# Designing a minibinder for a gerbil major urinary protein 20-like target

The target is major urinary protein 20-like, from Gerbillinae.

Target sequence: MKLLLLLLGLGLTLASVHGQPFDPKELEGEWYTIRLASSRREKVEEEGSMRVFMEHMKAFKNKSIGFEFHTIVNEECVKHYVVADETTEPGKYSVEYDGHNKFTLFEADPDVYAIFELTNFKDGKSFKLVVLYAREPDVSQEIKNKFEDLREKHGISKANMVDLTKADACRRT

Starting minibinder: VISRELIRLIERAIKIARKIREAAEELEEFRRRRAGGGKPTEEEEEEEESIIEKIAKLLWMLNGPLRDIAREMAARQ

Predicted complex (target, then binder):
């Protein structure tokens, strides 16, 4: 029984993960932001704080995750380095960035893509964000459909979705 | 003349640096408590590693303000 449970746990880390606890080491390395969708459109519009161009994820020994990304502020590229800590609920993380955020990994194939769902809390208000990251600058339509299904599940309008695959002006410096 | 934005960046960097100093003082106190003791236990090694990891996370976060300060200073040449 105990050995079988260990093998099943290892097997789960080899496939796509749906809201399960995960090993942050699997996410380490370079990432690109493919799509974003927010229940508050202004957060992902031009110069919005959640219009995040992911660059790198770092795994710490205590399962915390470091994120390196940039945003555009006053037409300039601004780098951010933040750390997300796992909460008391395995697989649920918190991070301070433009308020308090709680997020989970909804689904991933760690060598290809990762889909996160996040709730931001600030000034007594909240909003939802769904984000698709990938190891390459773009992904297949099948993976994009998975993102769209999650966007619809959260009731986020298609008008509140942004595609960042060709929007990263900071790499042209 | 130093801009308000540059001042805010410096203040943010100082806040993080103070947390690093506090963690370093915690590490020094831990090592001082061991100075007259024998071999460290596994629990003591884990405590030391936890403090070092806290410093590593704070250094990760310090990268942002430092890059922005350097960029602002270069633009003032």
């Amino acid at each position: 029984m105990k050995l079988l449970l260990l093998l099943l746990g290892l097997g789960l880390t080899l496939a796509s993960v749906h809201g399960q606890p995960f090993d942050p080491k699997e996410l380490e390395g370079e990432w690109y932001t493919i799509r974003l969708a927010s229940s508050r459109r202004e957060k992902v519009e031009e110069e919005g704080s959640m219009r995040v161009f992911m660059e790198h994820m770092k795994a710490f020994k205590n399962k915390s995750i470091g994120f390196e990304f940039h945003t555009i502020v006053n037409e300039e590229c601004v780098k951010h380095y933040v750390v997300a800590d796992e909460t008391t609920e395995p697989g649920k993380y918190s991070v301070e960035y433009d308020g308090h955020n709680k997020f989970t990994l909804f689904e991933a194939d760690p060598d290809v893509y990762a889909i996160f769902e996040l709730t931001n809390f600030k000034d007594g208000k909240s909003f939802k964000l769904v984000v698709l990251y990938a190891r390459e600058p773009d992904v297949s339509q099948e993976i994009k459909n998975k993102f769209e299904d999650l966007r619809e599940k959260h009731g986020i309008s298609k008008a509140n979705m942004v595609d960042l695959t060709k929007a990263d002006a900071c790499r042209r410096t | 003349v130093i801009s308000r934005e540059l001042i805010r960046l410096i203040e943010r960097a100082i806040k993080i640096a103070r947390k690093i100093r506090e963690a370093a003082e915690e590490l020094e106190e831990f090592r001082r408590r061991r100075a007259g003791g024998g071999k460290p236990t596994e629990e003591e090694e884990e405590e030391e590693e936890s403090i070092i990891e806290k410093i590593a996370k704070l250094l990760w976060m310090l990268n942002g303000p430092l890059r922005d300060i350097a960029r602002e200073m270069a633009a003032r040449q």

Nothing here is measured: every structure and every effect on binding is a computed prediction.

## The binder's loop and second helix

The first variant carries p.Lys39Gly, and its predicted binding outlook is likely neutral. Position 39 lies in a binder loop, where neither lysine nor glycine keeps a steady contact with the target. The starting design remains the incumbent, the best design so far, on which each new variant is built.

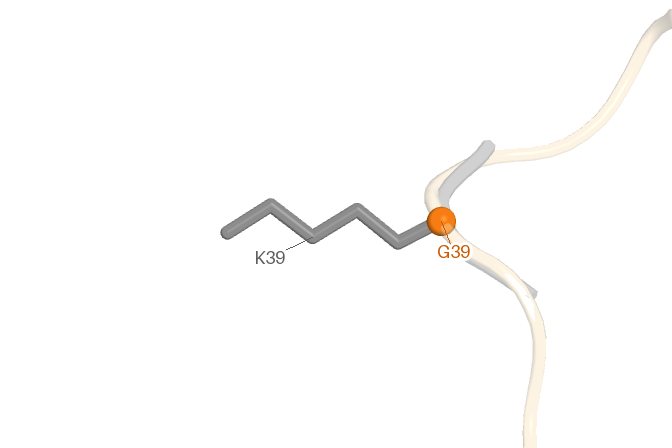
The p.Lys39Gly change, with the old binder laid onto the new pose, the old side chain gray and the new one orange; target residues, blue in close-ups, are too distant to appear. In every panel, a dashed line is a polar contact in that particular model; a bond that most other predictions lack is treated as absent in the text.

The predicted affinity conferred by p.Glu53Arg with p.Lys57Leu trails that of the incumbent. In the incumbent's second helix, Glu53 rests on target Lys61 and hydrogen-bonds to its backbone. Binder Lys57 lies against target Phe60 and Val83, hydrogen-bonds to Ser64 and forms a salt bridge with Asp85. The variant cannot be placed reliably. Arginine might repel target Lys61, and leucine offers no polar group, but the two effects cannot be separated.

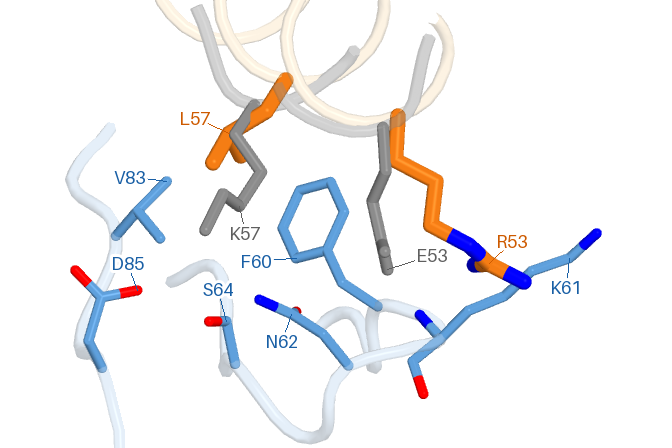
The p.Glu53Arg and p.Lys57Leu variant laid onto the earlier pose, beside target Phe60, Lys61, Asn62, Ser64, Val83 and Asp85.

The model suggests that p.Lys57Glu leaves affinity about where it was. The glutamate still covers target Phe60 and Val83 and bonds to Ser64. It adds a hydrogen bond to target Asn62, but now faces Asp85 with a like charge. The salt bridge therefore seems dispensable, perhaps because the packing survives and the new bond compensates. The incumbent keeps its lysine.

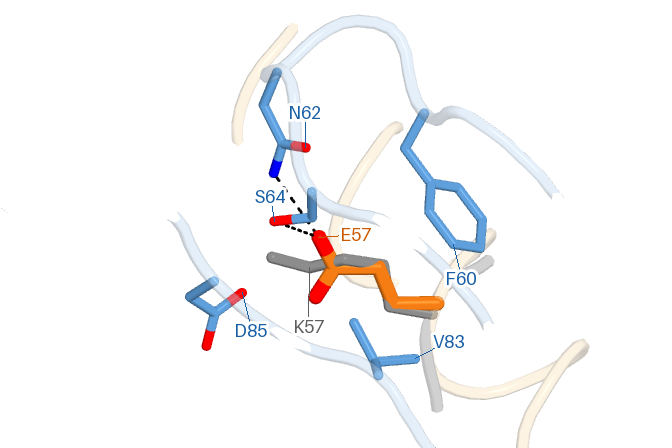
The p.Lys57Glu change beside target Phe60, Asn62, Ser64, Val83 and Asp85.

The modeled complex suggests that p.Glu53Trp with p.Arg71Asn loosens binding relative to the incumbent. These changes replace both the glutamate that meets target Lys61 and the arginine, farther along the second helix, that pairs with target Glu76, packs against Cys77 and bonds to its backbone. No dependable pose emerges. Tryptophan may be too bulky beside the target's loop, or asparagine too short to reach its strand.

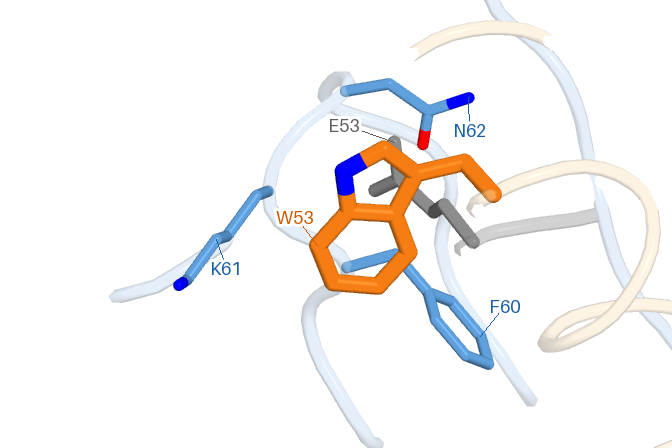
The p.Glu53Trp change near target Phe60, Lys61 and Asn62.

## The helix face over the target's strands

For p.Gly64Ser, the predicted binding outlook is likely neutral. Binder Gly64 only grazes target Lys79 and Tyr81, whereas serine hydrogen-bonds to the Tyr81 backbone. Binder Trp60 also gains packing on target Val82, and Arg71 on Val78, but Arg71 loses its bond to target Cys77. A small polar side chain evidently fits, with gains and losses roughly balanced, and it is not retained.

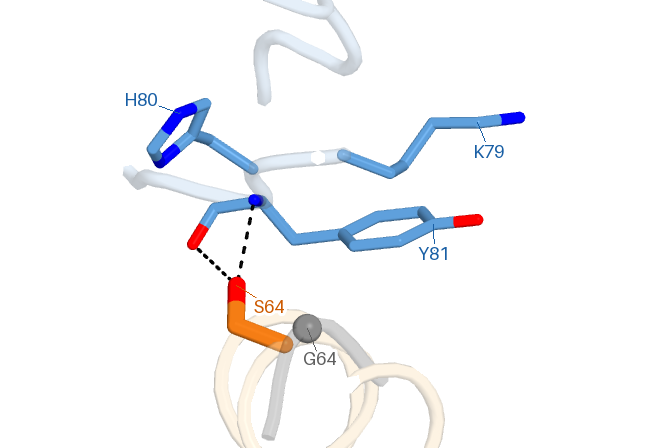
The p.Gly64Ser change beside target Lys79, His80 and Tyr81.

The predicted affinity conferred by p.Glu53Leu, p.Met61Leu and p.Arg71Met roughly equals that of the incumbent. Binder Leu53 trades target Lys61 for packing on Phe60 and Asn62, and Leu61 covers target Val83 as methionine did. Binder Met71 lets go of target Glu76 and Cys77 entirely. The arginine's contacts thus appear expendable, unless the leucines mask their loss. The incumbent stands.

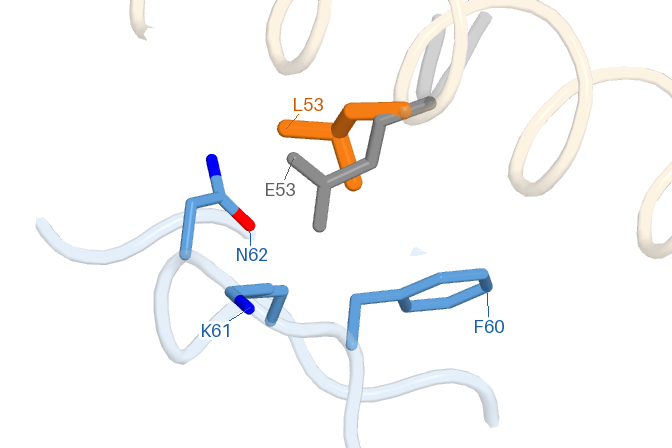
The p.Glu53Leu change beside target Phe60, Lys61 and Asn62.

The model suggests that p.Pro65Thr leaves affinity far higher than before, and this variant becomes the incumbent. Proline makes no steady target contact and threonine merely brushes target Tyr81, so direct contact explains little. Proline, however, lacks the backbone NH that a helix needs for hydrogen bonding, and replacing it may let the second helix settle differently.

Other contacts do shift. In the binder's first helix, Arg8 now packs against target Val78, and both Arg8 and Arg12 bond to the backbone of target Lys79. Meanwhile binder Glu53 leaves target Lys61, and Trp60 leaves target Glu68.

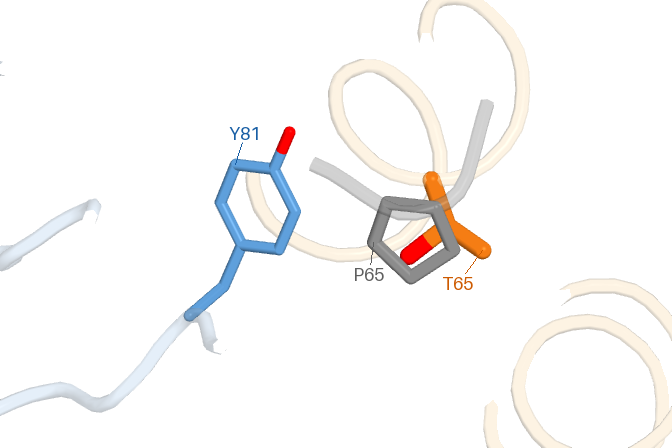
The p.Pro65Thr change near target Tyr81, with the old binder laid onto the new pose.

The modeled complex suggests that p.Ala56Glu with p.Gly64Tyr greatly loosens binding. In the incumbent, binder Ala56 just reaches target Phe60, and Gly64 lies close enough to target Tyr81 to hydrogen-bond through its backbone. The variant has no convincing placement. A position that accepts serine may have no room for an aromatic ring, although a new charge beside target Phe60 could also be responsible.

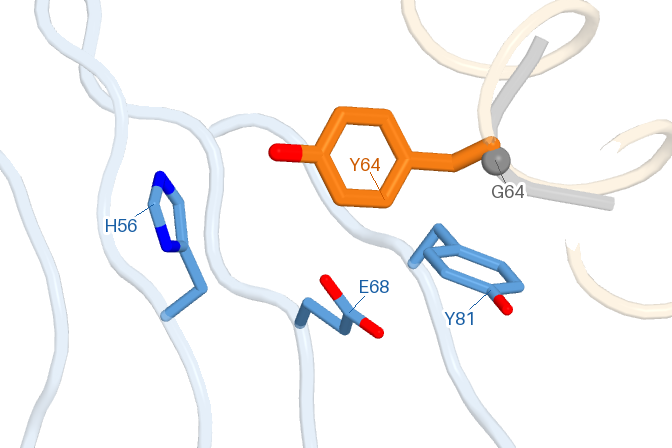
The p.Gly64Tyr change near target His56, Glu68 and Tyr81.

With p.Glu53Gln, the predicted binding outlook is likely neutral. Binder Glu53 now rests against Asn62 in the target's loop, and the similarly shaped glutamine does the same. This contact appears not to need a negative charge. The incumbent is unchanged.

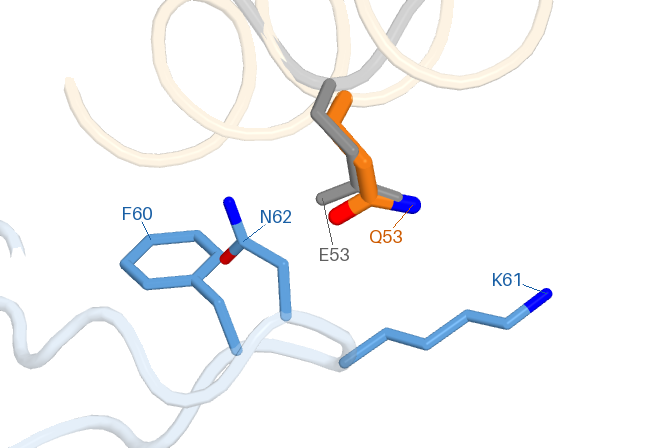
The p.Glu53Gln change beside target Phe60, Lys61 and Asn62.

## Polar contacts along both helices

The predicted affinity conferred by p.Arg12Ile, p.Asp68Leu and p.Arg71Gln falls far behind that of the incumbent. Binder Arg12 had bonded to the backbone of target Lys79. Binder Asp68, though near target Glu68, had packed against Lys79 and Tyr81, forming a salt bridge with the first and a hydrogen bond with the second. Binder Arg71 had only placed a like charge near target Lys79.

The variant's pose is uncertain. Isoleucine and leucine cannot supply those polar bonds, which plausibly explains the result, though no single change is isolated.

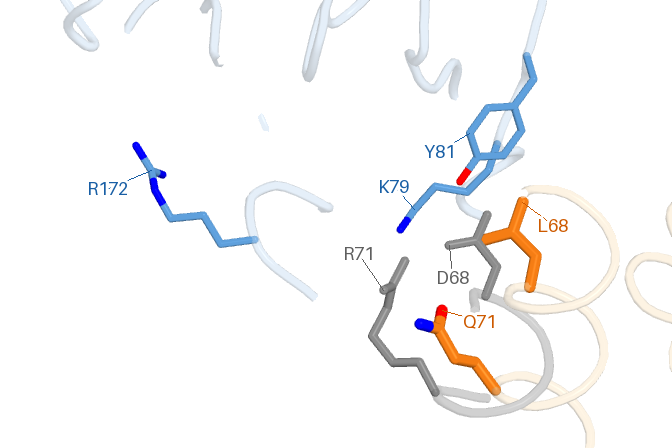
The p.Asp68Leu and p.Arg71Gln changes near target Lys79, Tyr81 and Arg172.

The model suggests that p.Lys57Asn leaves affinity essentially where it was. The shorter asparagine gives up the bonds to target Ser64 and Asp85 but still lies on Phe60 and Val83. Binder Glu53 regains target Lys61, and Trp60 regains target Glu68. As with glutamate, packing seems to matter more at position 57 than charge. The change is not adopted.

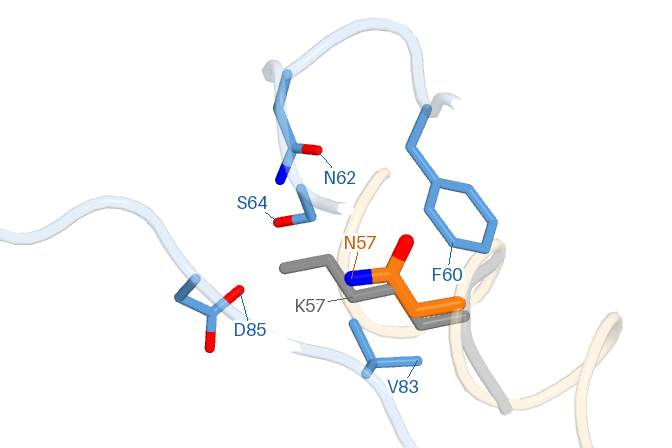
The p.Lys57Asn change beside target Phe60, Asn62, Ser64, Val83 and Asp85.

The modeled complex suggests that p.Glu5Asp, p.Arg8Gly and p.Gly64Arg together loosen binding sharply, and no trustworthy pose results. In the incumbent, binder Glu5 and Arg8 both bond to the backbone of target Lys79, and Arg8 also packs against Val78. Aspartate shortens one side chain, while glycine removes the other and may weaken the first helix. Arginine at position 64 could crowd target Tyr81, as tyrosine might. Any of these could contribute.

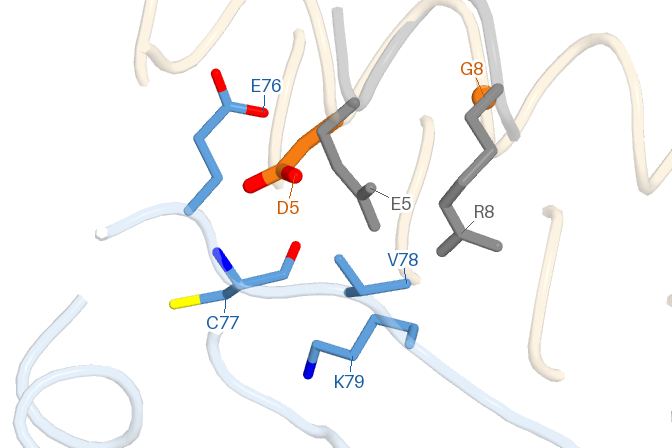
The p.Glu5Asp and p.Arg8Gly changes near target Glu76, Cys77, Val78 and Lys79.

For p.Arg12Lys with p.Glu53Asn, the predicted binding outlook is likely positive, and both changes enter the incumbent. Binder Lys12 keeps the bond to the backbone of target Lys79, and Asn53 keeps the packing on target Asn62. The smaller side chains thus do the same jobs as the old ones, and the contacts do not reveal where the gain arises.

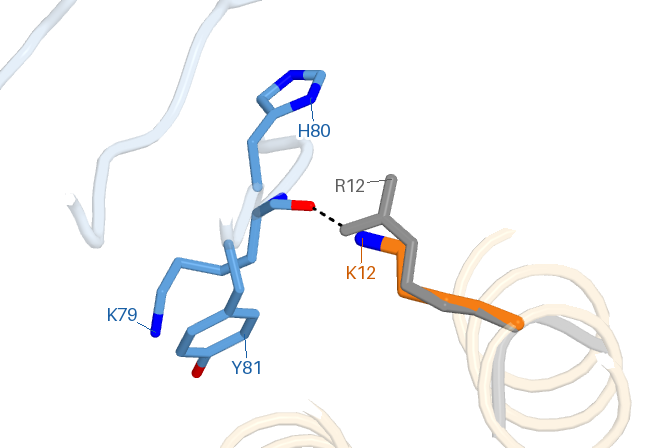
The p.Arg12Lys change beside target Lys79, His80 and Tyr81.

The predicted affinity conferred by p.Arg4Pro, p.Lys39Gly and p.Lys57Gln exceeds that of the incumbent, so all three are carried forward. Binder Pro4 abandons a salt bridge with target Glu76, and Gly39 makes no steady contact. Binder Gln57 loses the bridge to target Asp85 but retains Phe60, Val83 and the bond to Ser64.

Lost salt bridges do not explain a gain, and p.Lys39Gly alone was neutral earlier. Proline is probably tolerated here because a helix's first turn has little need of backbone NH groups.

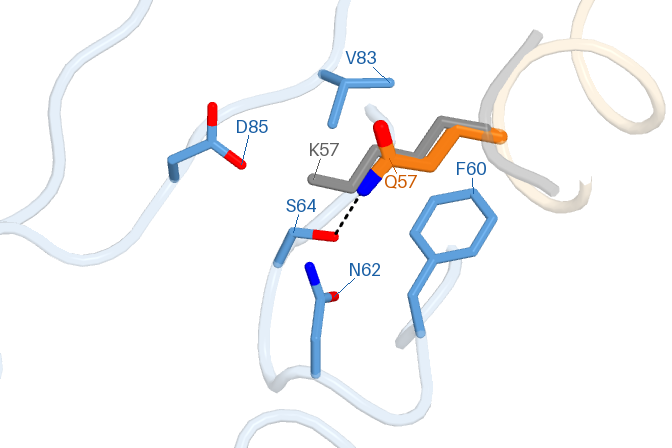
The p.Lys57Gln change beside target Phe60, Asn62, Ser64, Val83 and Asp85.

## Charged and aromatic partners on the strands

The model suggests that p.Gln57Glu, p.Thr65Ser and p.Arg67Glu leave affinity far lower than before. Binder Glu57 keeps glutamine's contacts but brings a like charge near target Asp85, and Ser65 skims target Tyr81 as threonine did. Binder Glu67 loses arginine's salt bridge to target Glu68 and finds no other partner. Since Glu57 was tolerated in the starting design, the charge reversal at position 67 is the leading suspect, though the two new acids may act together.

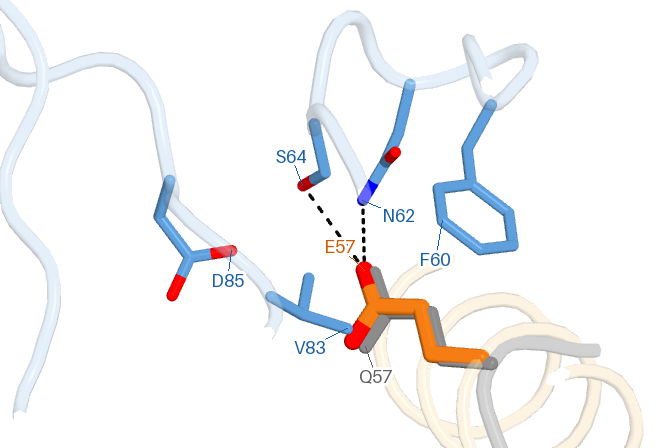
The p.Gln57Glu change beside target Phe60, Asn62, Ser64, Val83 and Asp85.

The modeled complex suggests that p.Trp60Tyr with p.Asp68Glu loosens binding severely. Binder Trp60 spreads across target Lys58, Phe60, Gly66, Phe67, Tyr81 and Val83, while Asp68 holds target Lys79 and Tyr81. Although both changes look conservative, the variant cannot be positioned with confidence. Tyrosine may cover too little of the largely nonpolar patch, or glutamate's extra carbon may misplace its carboxylate.

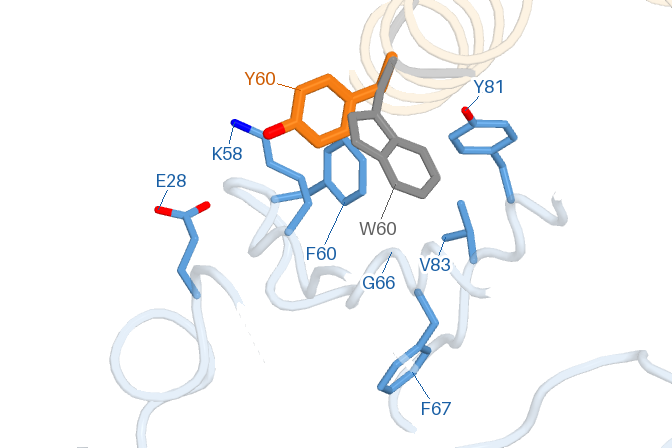
The p.Trp60Tyr change, with the variant laid onto the earlier pose, near target Glu28, Lys58, Phe60, Gly66, Phe67, Tyr81 and Val83.

With p.Glu5Lys, the predicted binding outlook is likely positive, and the variant becomes the incumbent. By this stage binder Glu5 has no steady target contact. Lysine reaches from the first helix to pack against target Glu76 and hydrogen-bond to the backbone of Cys77. A long, positive side chain probably suits this acidic neighborhood better than another acid does.

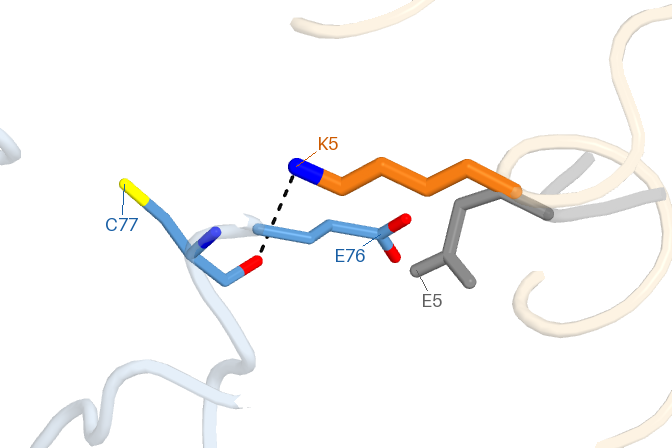
The p.Glu5Lys change beside target Glu76 and Cys77.

## The interface as a whole

The best design overall combines p.Arg4Pro, p.Glu5Lys, p.Arg12Lys, p.Lys39Gly, p.Glu53Asn, p.Lys57Gln and p.Pro65Thr. Its interface is modeled with confidence, and its predicted binding is far better than that of the starting design.

Final minibinder: VISPKLIRLIEKAIKIARKIREAAEELEEFRRRRAGGGGPTEEEEEEEESIINKIAQLLWMLNGTLRDIAREMAARQ

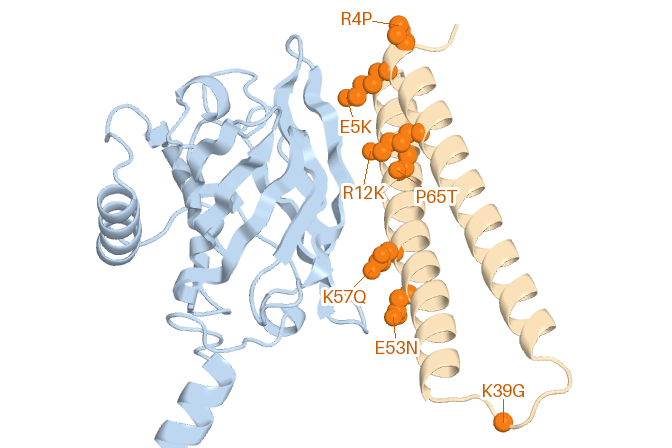
The whole final complex, with the target pale blue, the binder pale orange and the side chains that differ from the start as orange spheres.

The predictions favor a second helix laid across the target's strands, with threonine in place of proline at binder position 65. At its center they favor a broad aromatic side chain, Trp60, over target Phe60, Tyr81 and Val83, with nonpolar Met61 alongside and a small residue at position 64. Binder Arg67 and Asp68 complement target Glu68 and Lys79, respectively. From the first helix, the long basic side chains of Lys5, Arg8 and Lys12 reach target Glu76 and the backbone of Cys77 and Lys79.

Toward the target's loop, the best design uses neutral amides, Asn53 and Gln57. Position 57 appears to need packing on target Phe60 and Val83 more than a salt bridge. The predictions argue against proline in the middle of the second helix. More tentatively, because these changes come only in combinations, they disfavor arginine or tryptophan at binder position 53, bulk at 64, an acid at 67, loss of the polar side chains at 8 and 12, and replacement of Trp60 or Asp68.